Designing a minibinder against Cmr5

The target is the CRISPR type III-B/RAMP module-associated protein Cmr5, from Pseudomonadota.

Target sequence: MATLEQQRAQDAWNKCAHYTKEHVNLAKGLPALIMNSGLMQVLAFCHEKGGANEKVAEDLRTWLSQRFNSVLKDPGFESMMESLMKTQSADYQAITAEAFAWLRWMRQMAAARVN

Starting binder: DEVERVLRIFADVSDEEAEAVLERLYRAKNGLPVELPGGESVYVDTLEDLAEYAARIAAEVRRERQ

In silico complex, binder last:
């Protein structure tokens, strides 16, 4: 059975196969925005911008839905936002921490693969 | 806008530099001050603060690597 760290790394590796430098640059900056503005605002920003922003955000939502399937059943933008609005504080904090962990692995995997 | 300014700052740094900047900023998320070049400590409250301090931290990290 793969550890959570191994699962995060595997997911990032698989998904960054199709990333350009633009996607990689977003993975570098999104954690700072999440720290300052919160997960929901950042997901909404990326969805509005579309393109590379939405691709990275969609990949993150897909992972979060997988990891927290009991509270985040559907990775679609509208469904994810509705779920996050209803999520208890402890779950919201755990989901946010997972987003940071996934983005950290994405930065490392993309650096090895896209550069 | 300030969001895009923050993103541009991180686009201009290496992956190792980005990790070092984020580690310092993580302290601000937890209510701890961010240590800036020259020993100054500040709190990050706004996107304007975030952009300014991220740029200063990235520049210092780059110098330390040289």
């Amino acid at each position: 059975m793969a550890t959570l760290e191994q699962q995060r790394a595997q997911d990032a590796w698989n998904k960054c196969a199709h990333y350009t430098k633009e996607h990689v640059n977003l993975a570098k900056g999104l954690p700072a925005l999440i720290m300052n503005s919160g997960l929901m605002q950042v997901l909404a920003f990326c969805h509005e911008k579309g393109g590379a922003n939405e691709k990275v955000a969609e990949d993150l939502r897909t992972w979060l839905s997988q990891r927290f399937n009991s509270v985040l059943k559907d990775p679609g933008f509208e469904s994810m936002m509705e779920s996050l609005m209803k999520t208890q504080s402890a779950d919201y904090q755990a989901i946010t921490a997972e987003a940071f962990a996934w983005l950290r692995w994405m930065r490392q995997m993309a650096a090895a693969r896209v550069n | 806008d300030e969001v895009e300014r923050v993103l541009r700052i991180f686009a201009d740094v290496s992956d190792e530099e980005a990790e070092a900047v984020l580690e310092r900023l993580y302290r601000a998320k937890n209510g701890l001050p961010v240590e800036l070049p020259g020993g100054e400590s500040v709190y990050v409250d706004t996107l304007e603060d975030l952009a300014e301090y991220a740029a200063r931290i990235a520049a210092e990290v780059r110098r330390e690597r040289q």

All structures and outcomes here were computed, and none was measured in an experiment.

The first mutant put leucine in place of the binder's Val6 and histidine in place of Leu7, and it ranked far worse than the starting design. Leu6 added the target's Ala32 to its contact with Leu33. But where Leu7 had nestled against the target's Leu26, Gly29, Leu33 and Phe45, His7 kept only Leu26. A polar ring probably suits this greasy patch poorly.

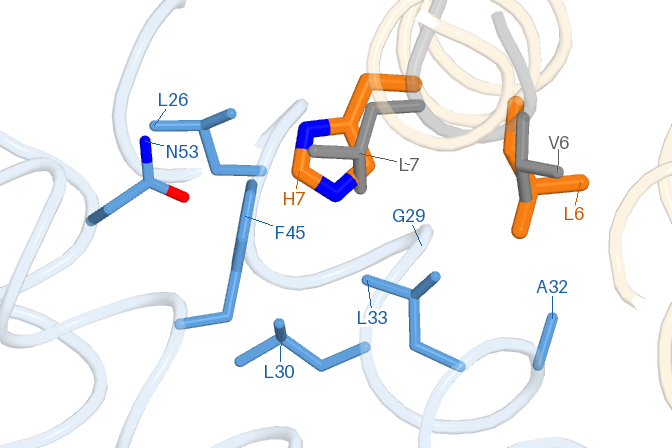
Leu6 and His7 near the target's Leu26, Leu33 and Phe45, with old side chains gray, new ones orange and target residues blue. Here and below, any dashes link polar atoms that lie close in one sampled model; only those that persist from model to model count as bonds in the text.

Alanine in place of Val6, with threonine in place of Val13, ranked worse. Ala6 only grazed the target's Leu33, which valine had rested against, while Thr13 kept the hydrogen bond to the target's Lys28 backbone. The thinner hydrophobic contact may explain the drop.

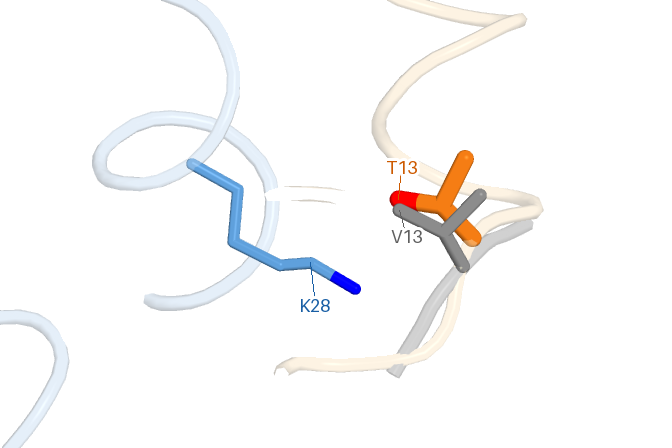
Threonine in place of Val13, beside the target's Lys28.

With glutamine in place of Phe10 and tryptophan in place of Asp15, the binder ranked far worse and could not be placed reliably. Phe10 had lain across the target's Lys28, Gly29 and Ala32, and Asp15 against Ala111. Glycine and alanine leave room for a flat ring, so losing it could be costly, though the bulky tryptophan may share the blame.

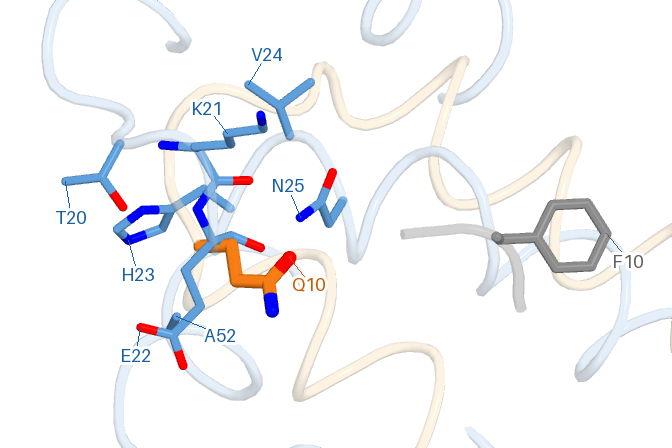
Glutamine in place of Phe10, overlaid on the earlier pose near the target's Val24 and Asn25.

Phenylalanine in place of Leu22 and arginine in place of Lys29 left the ranking about the same. Phe22 kept the target's Pro31 and Ala32, gave up Arg107 and reached Met35 and Phe100. Arg29 leaned on Met35 as lysine had. Neither swap was kept.

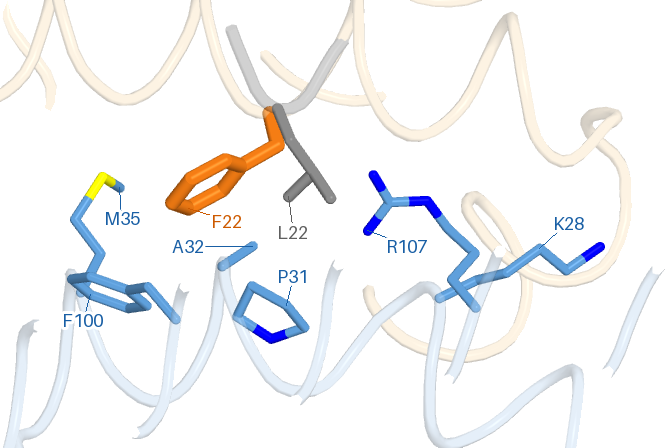
Phenylalanine in place of Leu22, among the target's Pro31, Met35 and Phe100.

Next came glutamate in place of Arg5 and glutamine in place of Tyr53. This mutant ranked better and became the best design so far. Neither position, in the binder's first and third helices, touched the target steadily before or after, so direct contacts do not explain the gain. Elsewhere, Leu22 reached the target's Met35, and Lys29 left Met35 to hydrogen-bond with Asn36.

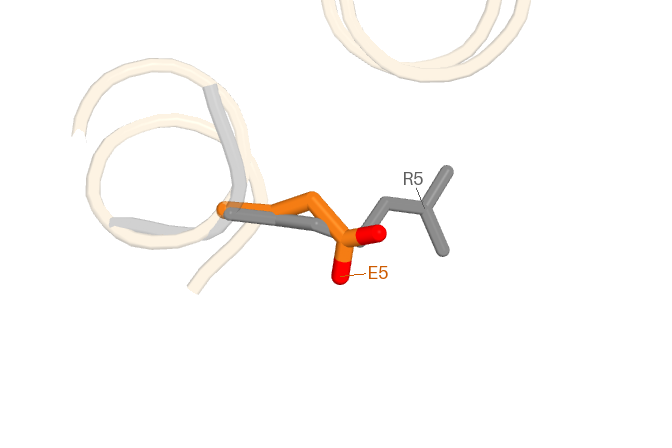
Glutamate in place of Arg5, with no target residue near enough to draw.

A mutant with aspartate in place of Ala11, arginine in place of both Glu19 and Tyr26, and alanine in place of Leu47 ranked far worse, with no dependable pose. Glu19 had formed salt bridges with the target's Arg104 and Arg107, so reversing its charge plausibly brought repulsion. The other swaps may have mattered too: Ala11 had touched the target's Asn25, Tyr26 its Met35, and Leu47 had brushed the area around Asn36.

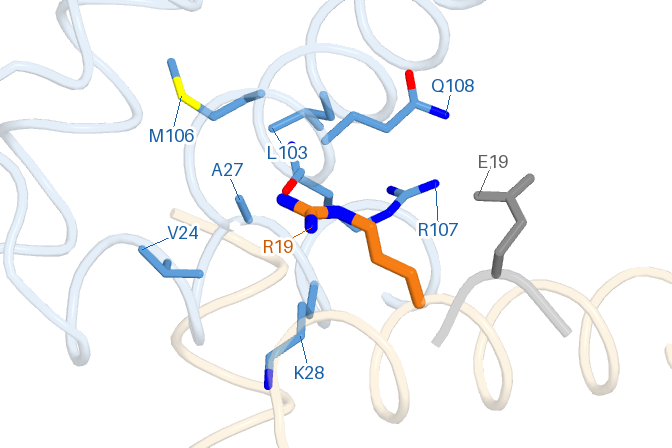
Arginine in place of Glu19, overlaid on the earlier pose near the target's Arg107 and Gln108.

Glutamate in place of Asp45, together with alanine in place of Leu50, ranked far worse. From the third helix, Leu50 had covered the target's Ala32, Leu33 and Asn36, but alanine reached only Asn36. Glu45 lost just a faint contact with Asn36, making the uncovered hydrophobic surface the likelier cause.

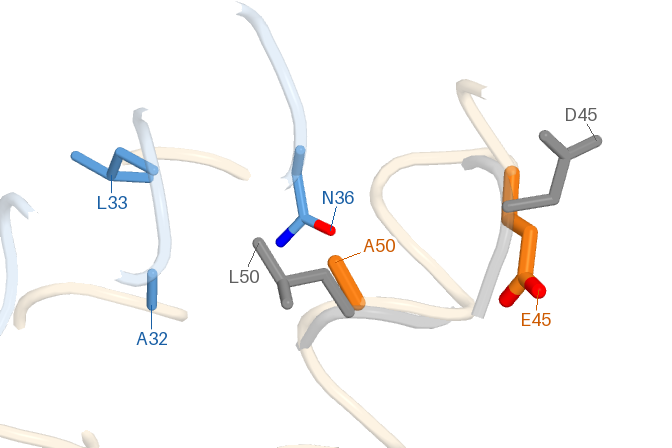
Ala50 and Glu45 with the target's Ala32, Leu33 and Asn36.

The binder ranked worse with phenylalanine in place of Leu7 and arginine in place of Val13. Phe7 kept leucine's partners and added the target's Leu30, and Arg13 still bonded to the Lys28 backbone. However, the binder's Phe10 lost its hydrogen bond to Lys28, and Ala18 lost touch with that residue. The larger ring may have shifted the fit, or arginine may sit badly beside a lysine.

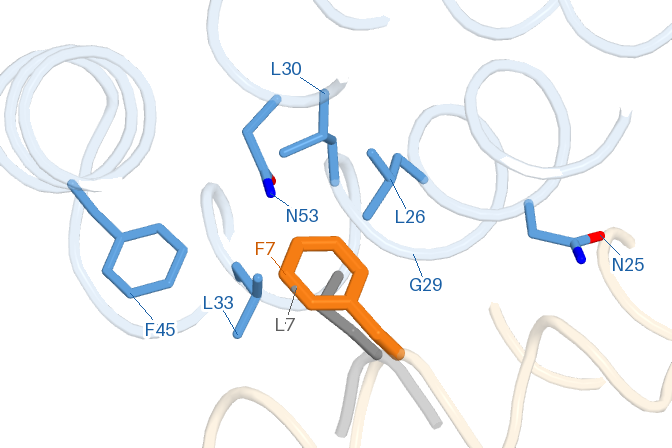
Phenylalanine in place of Leu7, among the target's Leu26, Leu30, Leu33 and Phe45.

Tyrosine in place of Phe10, phenylalanine in place of Val13, arginine in place of Glu19 and alanine in place of Leu22 ranked far worse as a group. No reliable pose emerged. The swaps disturbed the residues around the target's Lys28, the salt bridges and the packing on Pro31, Ala32 and Met35 all at once, so none can be singled out.

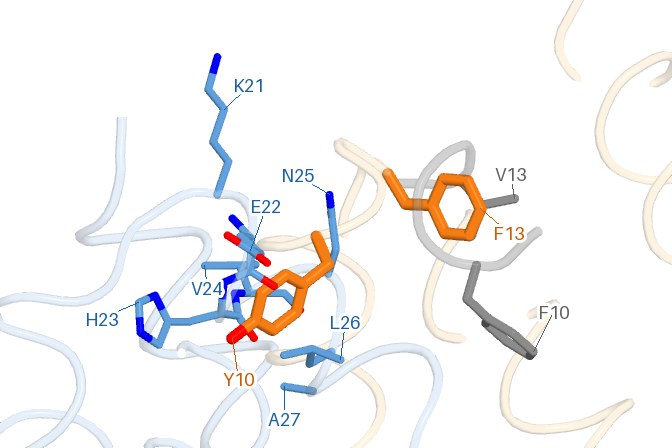
Tyr10 and Phe13, overlaid on the earlier pose near the target's Val24, Asn25 and Leu26.

Putting arginine in place of Ala18 and phenylalanine in place of Leu22 made little difference to the ranking. Phe22 matched leucine's contacts. Arg18 lay against the target's Lys28 and Arg107, where repulsion between like charges may have offset the added packing.

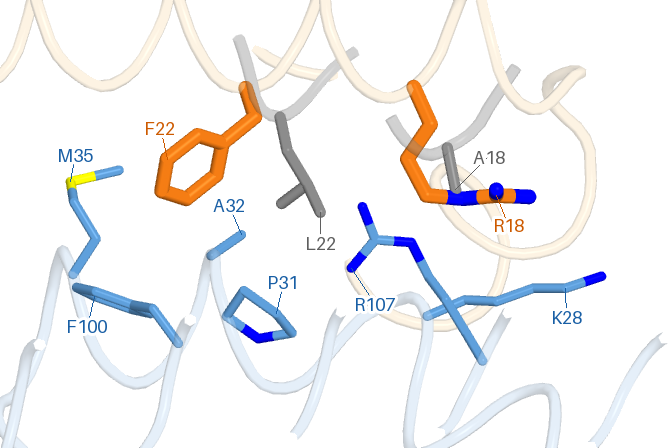
Arg18 and Phe22 near the target's Lys28, Pro31 and Arg107.

Leucine in place of Phe10, paired with glutamine in place of Thr46, ranked far worse and left the binder's position uncertain. Thr46, in a loop, had only skimmed the target's Asn36, so suspicion falls on position 10. Greasiness alone may not replace the flat ring over the target's Gly29.

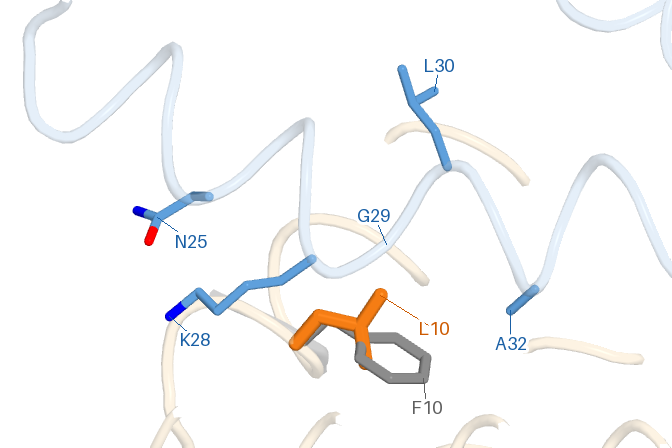
Leucine in place of Phe10, overlaid on the earlier pose near the target's Lys28, Gly29 and Ala32.

With alanine in place of Val3 and histidine in place of Asn30, the mutant ranked better, and both swaps joined Glu5 and Gln53 in the best design so far. Ala3 still touched the target's Leu33 and Phe45, while position 30 remained without a steady partner. The binder's Glu4 now packed against the target's Lys49 and Leu7 reached Leu30, although Leu22 lost Met35. The smaller side chain perhaps let the first helix settle closer.

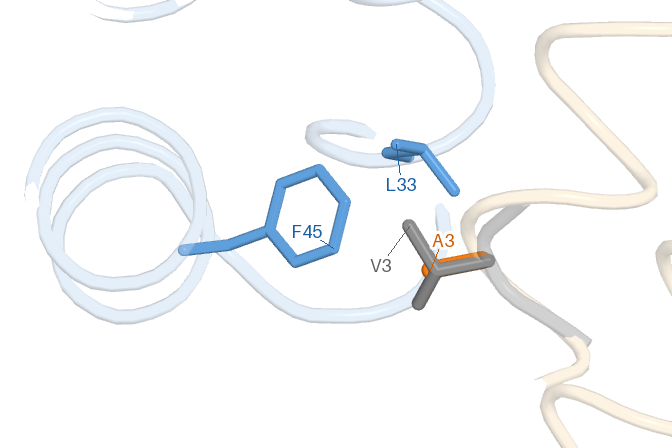
Alanine in place of Val3, beside the target's Leu33 and Phe45.

Another mutant carried phenylalanine in place of Asp1, serine in place of Ala11, tryptophan in place of Val13 and glycine in place of Lys29. It ranked far worse, without a trustworthy pose. Tryptophan might crowd the loop beside the target's Lys28, and glycine both removes the side chain that bonded to Asn36 and tends to loosen a helix. The individual effects could not be separated.

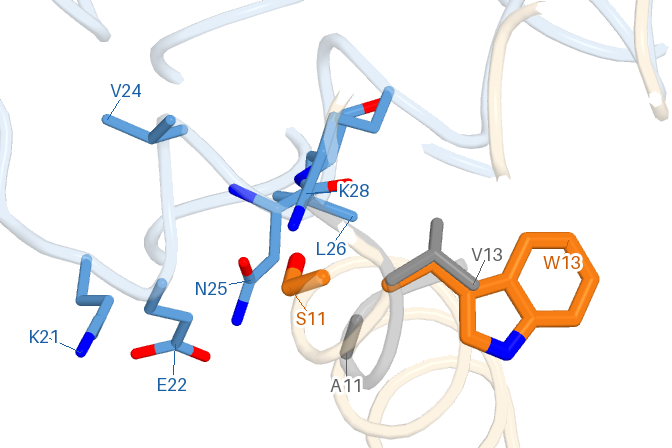
Ser11 and Trp13, overlaid on the earlier pose near the target's Asn25 and Lys28.

Phenylalanine in place of Leu22, now with glutamate in place of Asp49, ranked level with the best design so far. The ring added the target's Met35 and Phe100, but the binder's Leu50 slipped off Ala32. Position 49 had no lasting contact either way.

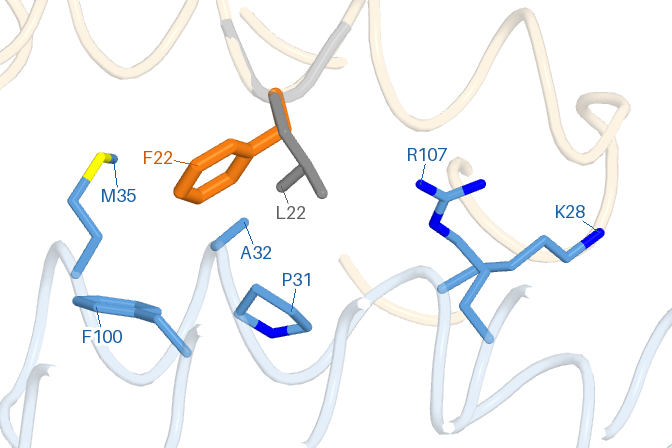
Phenylalanine in place of Leu22, with the target's Ala32, Met35 and Phe100.

The ranking also held steady with tryptophan in place of Tyr26 and arginine in place of Lys29. Trp26 rested on the target's Met35 as tyrosine had, and Arg29 took over the bonding to Asn36, through that residue's backbone. Similar chemistry seemed to do a similar job, and neither swap was kept.

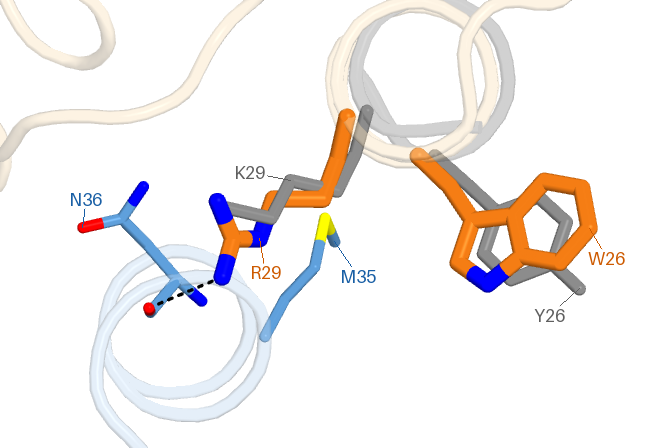
Trp26 and Arg29 beside the target's Met35 and Asn36.

Combining leucine in place of Val13, phenylalanine in place of Leu22, tryptophan in place of Tyr26 and arginine in place of Lys29 ranked better, and all were kept. Phe22, Trp26 and Arg29 gathered around the target's Met35, with Phe22 also reaching Phe100. Leu13 preserved the bond to the Lys28 backbone, while Phe10 lost its own and position 29 let go of Asn36. The second-helix swaps had brought no gain in earlier mutants, so the improvement could reflect their joint packing, Leu13, or both.

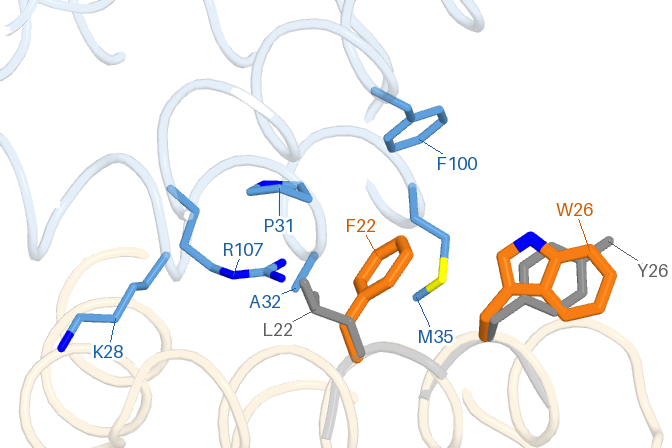
Phe22 and Trp26 near the target's Pro31, Met35 and Phe100.

That mutant was the best overall and ranked far better than the start, with a confidently predicted interface. It carried Ala3, Glu5, Leu13, Phe22, Trp26, Arg29, His30 and Gln53.

Final binder: DEAEEVLRIFADLSDEEAEAVFERLWRARHGLPVELPGGESVYVDTLEDLAEQAARIAAEVRRERQ

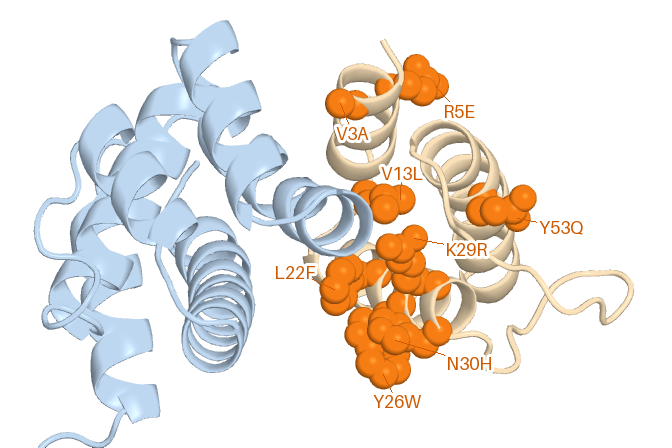
The final complex, with the target pale blue, the binder pale orange and side chains that differ from the start as orange spheres.

The predictions favor a binder that covers the target's helical surface around Gly29, Ala32, Leu33 and Phe45 with closely fitted hydrophobic side chains. On the binder, that means alanine at 3, valine at 6, leucine at 7 and 50, and phenylalanine at 10. They also favor leucine at 13, in the loop that bonds to the target's Lys28 backbone, and aromatics at 22 and 26 with arginine at 29 around the target's Met35. Acidic residues suit the basic edges, with the binder's Glu4 facing Lys49, Asp15 facing Arg107, and Glu19 facing Arg104 and Arg107.

The swaps to avoid, as far as these combined mutants can show, are replacing Phe10 or Leu7, shrinking Val6 or Leu50, putting an aromatic at 13 and making position 19 positive.